# Reading a Nanobody Interface Around a Strand Histidine

A histidine on an exposed strand, with greasy isoleucines close by and acidic residues around the rim, gives this site its character. It belongs to the DUF636 domain protein from Aspergillus, and the binder is a nanobody of 120 residues. Every structure and every outcome below is computed by a model; nothing has been measured in the lab.

Target sequence: MVVGGCFCGNIRVEYNGEPIISALCHCYDCRKLTGTLFTYSFVVHKADLKITGSPKEVAKRADSGNHIKNYFCSDCGTPIYGHKITPSGTPEEITILRAGISTILSF

Starting nanobody: QVKLQQSGGGLVQPGGSLRLSCAASESFTYLNLLGWYRQAPGNQRELVATINSKDLTHYADSVKGRFTISRDNAKNTVYLQMNNLEPGDTAVYYCNLPDHRRPLDYTNYWGQGTQVTVSS

In silico complex, binder last:
Amino acid sequence: MVVGGCFCGNIRVEYNGEPIISALCHCYDCRKLTGTLFTYSFVVHKADLKITGSPKEVAKRADSGNHIKNYFCSDCGTPIYGHKITPSGTPEEITILRAGISTILSF
Amino acid sequence: QVKLQQSGGGLVQPGGSLRLSCAASESFTYLNLLGWYRQAPGNQRELVATINSKDLTHYADSVKGRFTISRDNAKNTVYLQMNNLEPGDTAVYYCNLPDHRRPLDYTNYWGQGTQVTVSS
Repeated sequence: MVVGGCFCGNIRVEYNGEPIISALCHCYDCRKLTGTLFTYSFVVHKADLKITGSPKEVAKRADSGNHIKNYFCSDCGTPIYGHKITPSGTPEEITILRAGISTILSF
Repeated sequence: QVKLQQSGGGLVQPGGSLRLSCAASESFTYLNLLGWYRQAPGNQRELVATINSKDLTHYADSVKGRFTISRDNAKNTVYLQMNNLEPGDTAVYYCNLPDHRRPLDYTNYWGQGTQVTVSS
């Protein structure tokens, strides 16, 4: 189980269960999104992810050509989660949760 | 560059069983996630099941208790055992191998699709 939220507390996150995987990324998009030299993220099923609050969306076409969307707290800037968009324009069910916002890890 | 070859579909009566197979052209042990999706006519492709490298599984609610995902790393193959099939399971089934070495900007490898038809 993962429990966490943004710096100001306006957004809260709960993921029920064990993340599918965890992964590091050093790409420039991740560095610019977070202001760090790498990101550490949980790959999770969207169906088990609960978001409380209203994160703001930012969209970009990645270097690969994929359409990606990231979500952050508009009040404090904390990056929360992201997902890839299918060619038909819907979010992929597999979702990337920023592990650094967690305050409780129990799995 | 990973290629996925599917087999095992067909026509079955309600209550019947089928096993789908998906063979990868190379080892997928460096990849931590394997999955099955399905798409019925007029619908969007939906997730059916996933399995990670530690055998952690996830199932869509509509198939829980009836379908089982499994893998055989020696054969580079992922399976979907489908039991107690219903007409609502009629769809083209796709195996999926997402390469999460880039966690968000990942490459999907898809099988060619396998038709499963459950006649009433």

Residues are numbered sequentially along each chain. The histidine is the target's H45. Nearby strands supply I20, I21, I94 and I96, while E18, E92 and E93 sit in loops. In the starting model, the nanobody's CDR2 covers H45 and E18, and its long CDR3 runs across the isoleucines to a polar patch at S64 and N66. Each design below is compared with the current lead, the best one so far.

## 1. L31I/H100F

L31, in CDR1, has no steady contact with the target. H100, in CDR3, packs against the target's I21 and V43. The mutations swap one aliphatic residue for another and turn a histidine into a phenylalanine.

This design ranks far higher than the start and becomes the current lead, with both mutations carried forward. F100 keeps I21 and V43 and adds I94. A nonpolar ring probably suits this greasy patch better than histidine does. I31 still touches nothing steadily, so F100 is the likelier contributor, though the two were not separated.

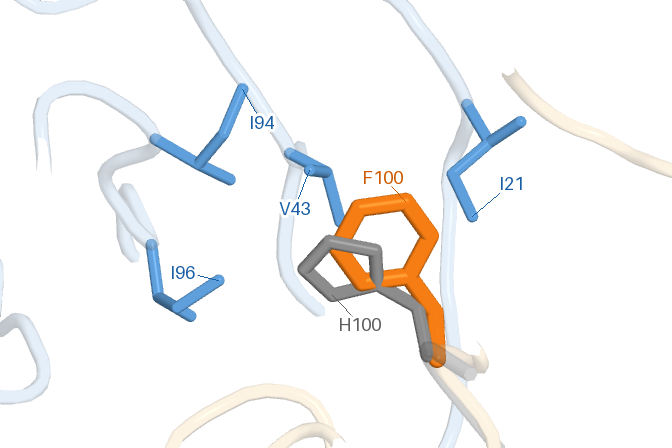
L31I/H100F: the old side chain at position 100 in gray, the new phenylalanine in orange, and the target's I21, V43, I94 and I96 in blue. Dashes in these pictures mark polar contacts in a single prediction; the text counts only contacts that most of the models share.

## 2. L56H/H58S

Both positions are in CDR2. In the lead, L56 lies against the target's E18, while H58 packs on H45 and hydrogen-bonds to D48. The mutations put a histidine at 56 and a small serine at 58.

Predicted binding is much weaker, and the lead stays. Neither new side chain holds a steady contact, and N52 loses its hydrogen bond to the backbone of I20. Serine is probably too short to replace what H58 did, but the loss belongs to the pair.

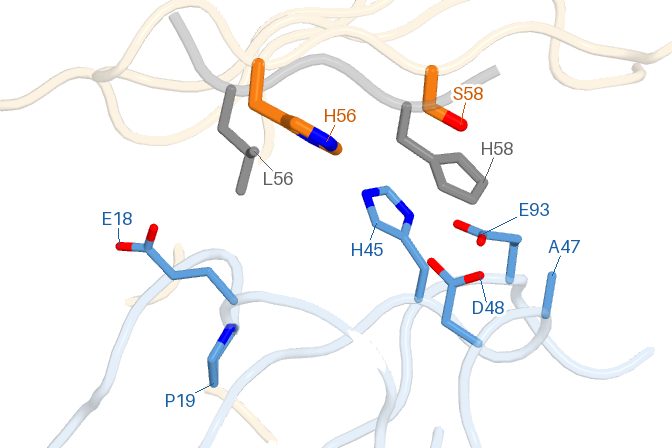
L56H/H58S beside the target's E18, P19, H45, A47, D48 and E93.

## 3. H58L/N108Y

Position 58 is changed again, this time to leucine, which is greasy and has no ring. N108, near the end of CDR3, makes only marginal contact with the target's K84 and E92, and here it becomes tyrosine.

The pair is predicted to be strongly deleterious, so the lead is unchanged. The model cannot place this design with confidence, which leaves no new contacts to interpret. Leucine cannot make the hydrogen bond H58 made to D48, a possible part of the problem, but N108Y may be equally to blame.

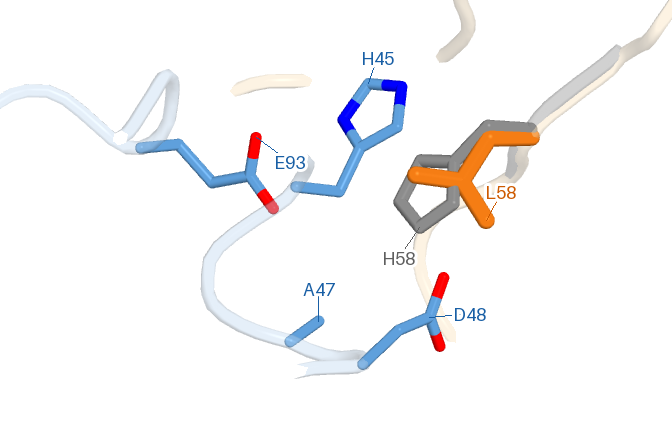
H58L, laid onto the earlier design's pose, near the target's H45, A47, D48 and E93.

## 4. H58Y/P103I

Now H58 becomes tyrosine, a larger aromatic residue. In CDR3, P103, which packs on the target's C25 and I96, becomes isoleucine.

Together the mutations look neutral: predicted affinity is about the same, and neither is carried forward. Y58 stays on H45 and reaches A47, but gives up the hydrogen bond to D48. I103 keeps C25 and I96 and adds V43. Y106, elsewhere in CDR3, loses its hydrogen bond to E92. These gains and losses may roughly cancel.

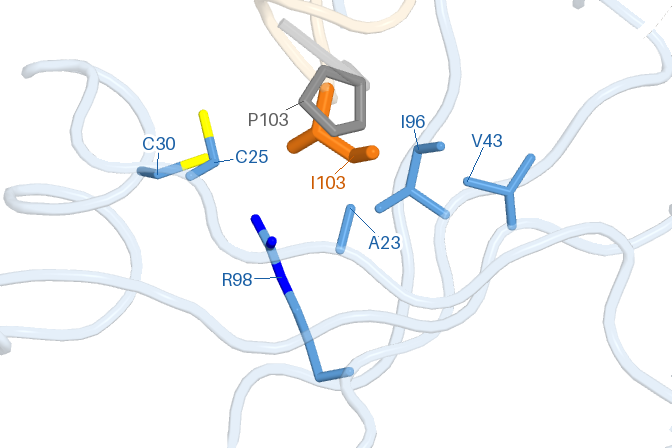
P103I among the target's A23, C25, C30, V43, I96 and R98.

## 5. R101T/N108Q

Both mutations are in CDR3. R101 only grazes the target's L24, and N108 has its marginal contact with K84 and E92. Threonine replaces the arginine, and glutamine, one carbon longer than asparagine, takes position 108.

Predicted affinity increases, and this design becomes the current lead, keeping both mutations. Q108 now hydrogen-bonds to E92, perhaps because of its extra length. T101 still makes only light contact, with L24 and C25. Q108 has the clearer new interaction, but its share of the gain is not isolated.

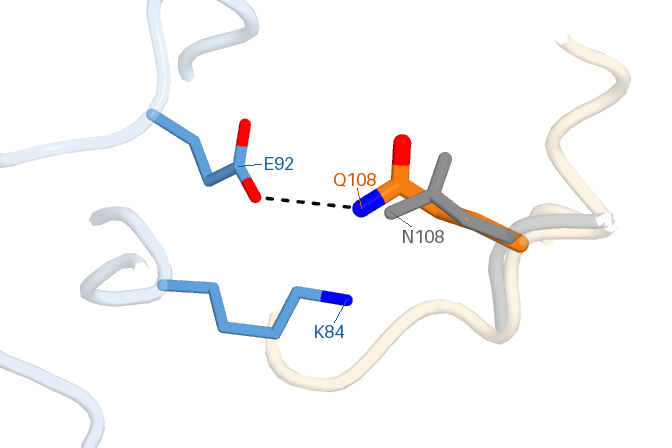
N108Q beside the target's K84 and E92.

## 6. N32Y/Y106F

N32, in CDR1, packs on the target's I21. Y106 packs on K84, E92 and I94, and its backbone hydrogen-bonds to K84. The mutations enlarge position 32 and remove only the hydroxyl from 106.

This design ranks far lower and is dropped. With no trustworthy pose, the contacts do not say why. Phenylalanine keeps the ring at 106, so either the lost hydroxyl or the bulkier residue at 32 could matter.

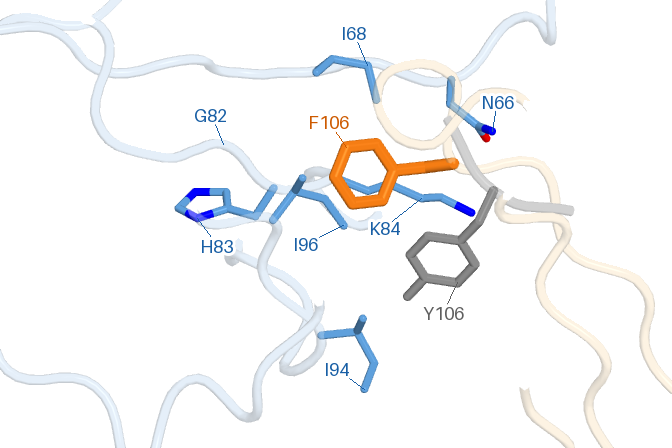
Y106F near the target's N66, I68, G82, H83, K84, I94 and I96.

## 7. F100L/Y106L

Two aromatic CDR3 residues become leucine: F100, which rests on the target's I21, V43 and I94, and Y106, with the contacts just described.

The change is predicted to be very harmful, and the lead stands. Again the model settles on no reliable placement. Leucine is greasy but lacks a flat aromatic ring, so greasiness alone may not be enough here. Which of the two positions matters more remains open.

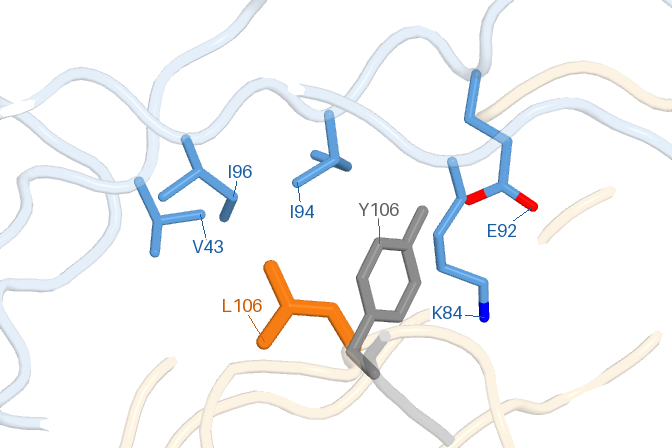
Y106L beside the target's V43, K84, E92, I94 and I96.

## 8. T50H/L56F

Back in CDR2, T50 both packs on H45 and hydrogen-bonds to it, while L56 sits against E18. Histidine and phenylalanine, both larger, replace them.

Predicted binding is much weaker, and neither mutation is kept. Yet H50 preserves both interactions with H45 and adds I94, and F56 stays on E18. The one listed loss is the packing of framework residue Q44 on the target's T90. The contacts do not account for so large a drop.

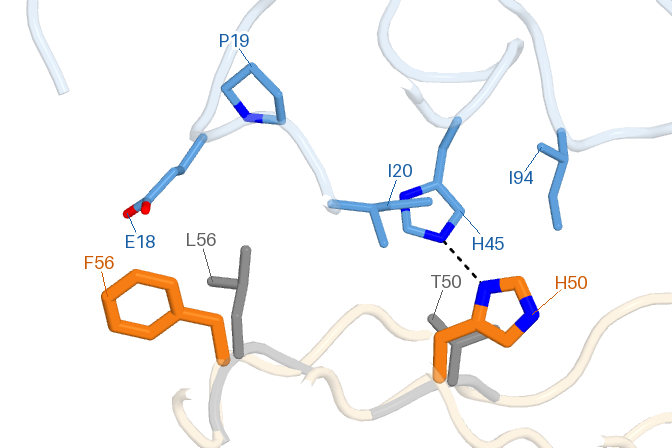
T50H/L56F near the target's E18, P19, I20, H45 and I94.

## 9. L33Y/H58Y

L33, in CDR1, packs on the target's I20, and H58 packs on H45. Both become tyrosine, the second repeating a mutation already seen in design 4.

This combination ranks far lower, so the lead remains. Y33 holds I20 and adds I94, and Y58 stays on H45, but T50 loses its hydrogen bond to H45, and Q44 and L47 lose their packing on T90 and E93. Since H58Y was harmless alongside P103I, L33Y is the likelier culprit, perhaps because its bulk disturbs its neighbors.

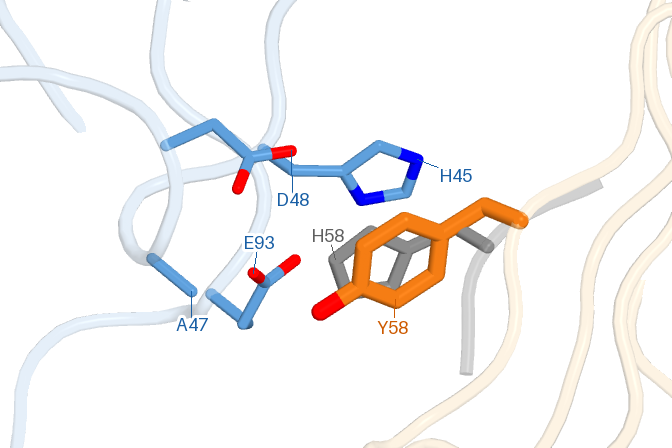
H58Y beside the target's H45, A47, D48 and E93.

## 10. N32D/L33E

Two neighboring CDR1 residues turn acidic: N32, which packs on I21, and L33, which packs on I20.

Predicted affinity decreases, and the mutations are discarded. D32 and E33 still touch the same isoleucines, and the nanobody's R45 gains a salt bridge with the target's E92, while Q108 loses its hydrogen bond there. Negative charge against greasy isoleucines is a plausible cost.

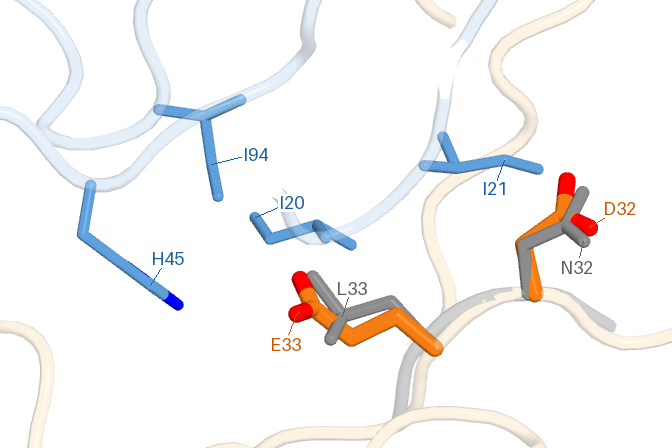
N32D/L33E near the target's I20, I21, H45 and I94.

## 11. L33E/L104E

L33E returns, now with a second glutamate in CDR3. There, L104 packs on the target's N70, G82 and I96.

The pair is predicted to be strongly harmful; the lead does not change. No confident pose emerges, so new contacts cannot be read. Trading two greasy side chains for charged ones probably costs more than it returns, though the design cannot say how the penalty divides.

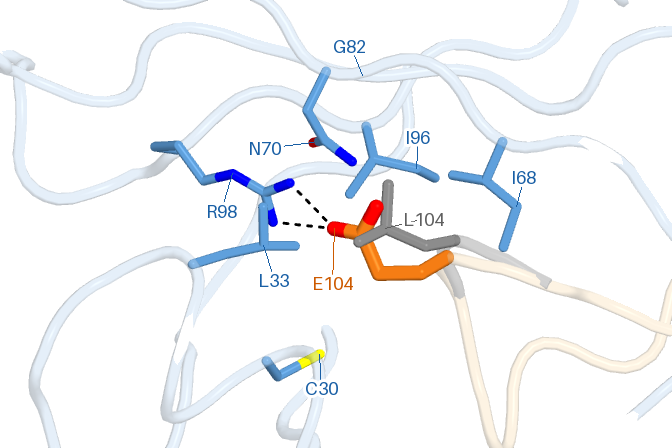
L104E among the target's C30, L33, I68, N70, G82, I96 and R98.

## 12. L56V/D105G

L56, on E18, is shortened to valine. D105, in CDR3, hydrogen-bonds to the target's S64 and N66, and here it loses its side chain altogether as glycine.

This design ranks far below the lead and is set aside. V56 has no steady contact, and N52's hydrogen bond to the I20 backbone disappears. G105 still reaches S64 and N66, but through its own backbone. Valine is probably too short to cover E18, and glycine brings no charge to the polar patch; either could hurt.

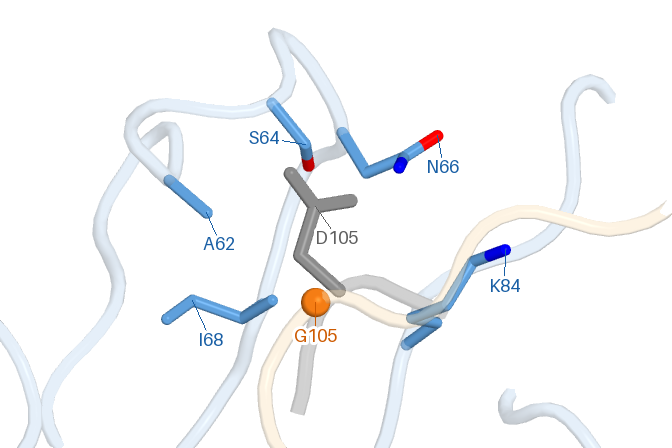
D105G beside the target's A62, S64, N66, I68 and K84.

## 13. T50E/D105E

T50 holds H45 by packing and a hydrogen bond, and D105 bonds to S64 and N66. Both become glutamate, which at 105 keeps the charge but adds length.

Predicted binding is much weaker, and the lead survives. E50 keeps its hydrogen bond to H45 but not the packing. E105 packs on A62 and bonds to S64, but loses N66 and comes near D29, a like charge on the target. That repulsion may contribute, as may the change at 50.

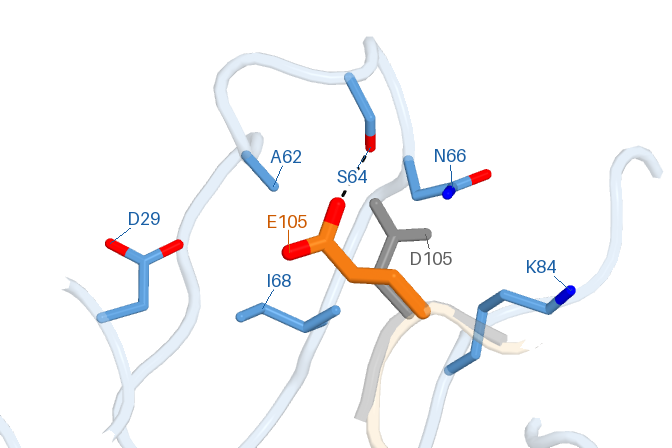
D105E near the target's D29, A62, S64, N66, I68 and K84.

## 14. H58Y/P98G

H58Y appears once more, replacing the histidine that packs on H45. Its partner is P98, at the start of CDR3, which has no steady target contact and becomes glycine.

The pair is predicted to be beneficial and becomes the current lead, both mutations included. Y58 covers H45 and A47. Elsewhere L33 gains I94, F100 gains I96 and R102 gains C25, while N32 loses I21 and L104 loses N70 and G82. Tyrosine's larger ring may help at 58, but the same mutation was flat in design 4, so P98G or the combination could matter too.

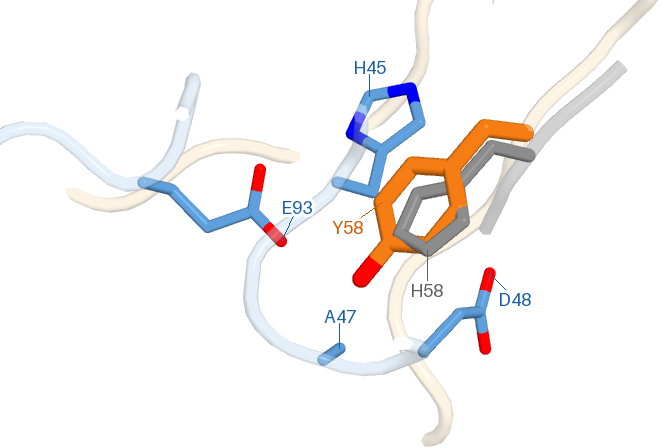
H58Y beside the target's H45, A47, D48 and E93.

## 15. L56I/Y58F

L56 sits on E18, and Y58 on H45 and A47. Isoleucine is the same size as leucine but branched differently; phenylalanine is tyrosine without its hydroxyl.

Predicted affinity barely moves, so the lead is kept as it was. Both new residues retain the old contacts, and N52 adds packing on I20. Similar size and greasiness probably explain the tolerance, and the hydroxyl at 58 seems dispensable here.

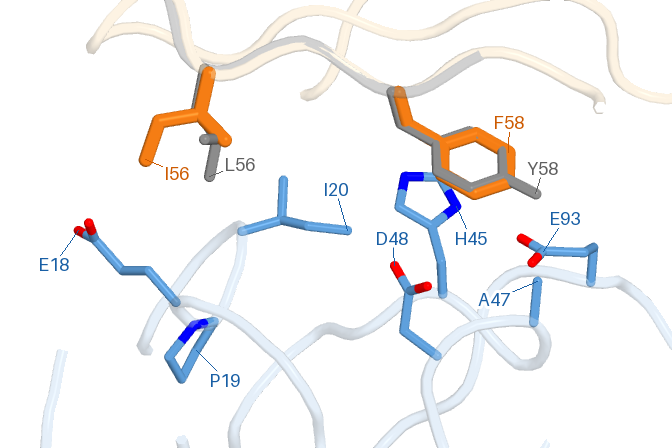
L56I/Y58F near the target's E18, P19, I20, H45, A47, D48 and E93.

## 16. Y30T/D105S

Y30, in CDR1, only skims the target's I21. D105 packs on A62 and hydrogen-bonds to S64 and N66. Threonine and serine replace them.

This design ranks lower, and the lead holds. T30 makes the same light contact, but S105 merely brushes D29, N66 and I68, with no hydrogen bond. Losing aspartate's charge and reach is the likelier cause, though Y30T was not tested alone.

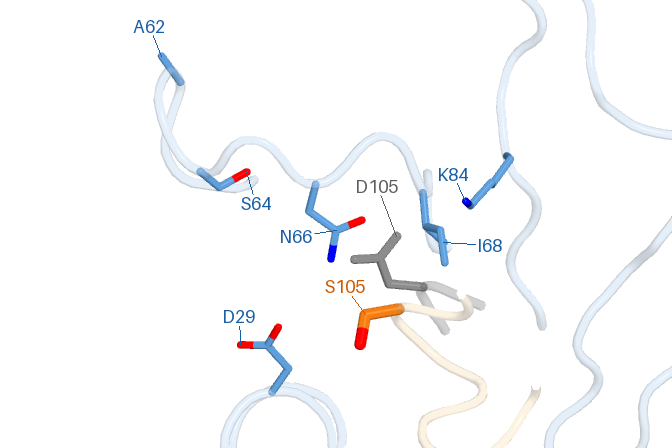
D105S beside the target's D29, A62, S64, N66, I68 and K84.

## The design that leads at the end

The overall best is design 14, which carries L31I, H58Y, P98G, H100F, R101T and N108Q. It is predicted to bind far better than the start, and its modelled interface is confident.

Final nanobody: QVKLQQSGGGLVQPGGSLRLSCAASESFTYINLLGWYRQAPGNQRELVATINSKDLTYYADSVKGRFTISRDNAKNTVYLQMNNLEPGDTAVYYCNLGDFTRPLDYTQYWGQGTQVTVSS

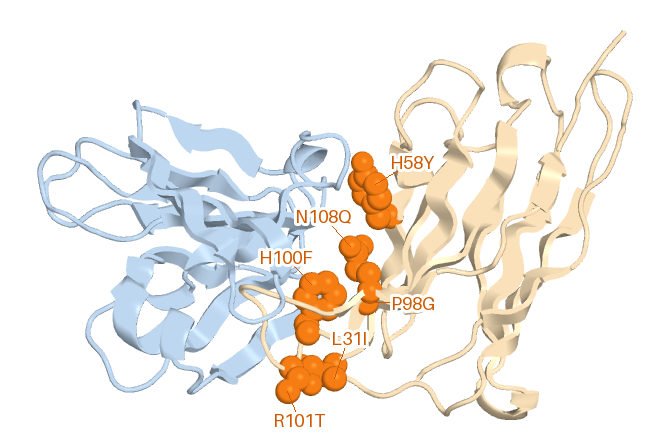
The whole final complex, with the target in pale blue, the nanobody in pale orange, and the side chains that differ from the start as orange spheres.

## What this target wants from a binder

The predictions favor a greasy, partly aromatic CDR3 over the target's isoleucines. Phenylalanine at 100 suits I21, V43, I94 and I96, and tyrosine at 106 is best left alone, since both replacements did badly, though always with a partner. Position 103 accepts proline or isoleucine. Leucine at 104 looks preferable to glutamate, on the evidence of one paired design.

Around H45, an aromatic residue at 58 is favored: tyrosine and phenylalanine both keep the contact, while designs with serine or leucine fell sharply. Threonine at 50 outranks histidine and glutamate, again in paired tests. At 56, leucine or isoleucine covers E18; designs with histidine, valine or phenylalanine fared much worse. In CDR1, leucine at 33 is the safest choice against I20.

Aspartate at 105 fits the S64 and N66 patch. Glycine, glutamate and serine all came with losses, so both its charge and its length seem to matter. Glutamine at 108 arrived with a gain, but its bond to E92 is absent from the final interface, so that lesson is tentative.

What to avoid, then, is acidic residues against the isoleucines, extra negative charge near D29, and side chains too small to cover H45 or E18.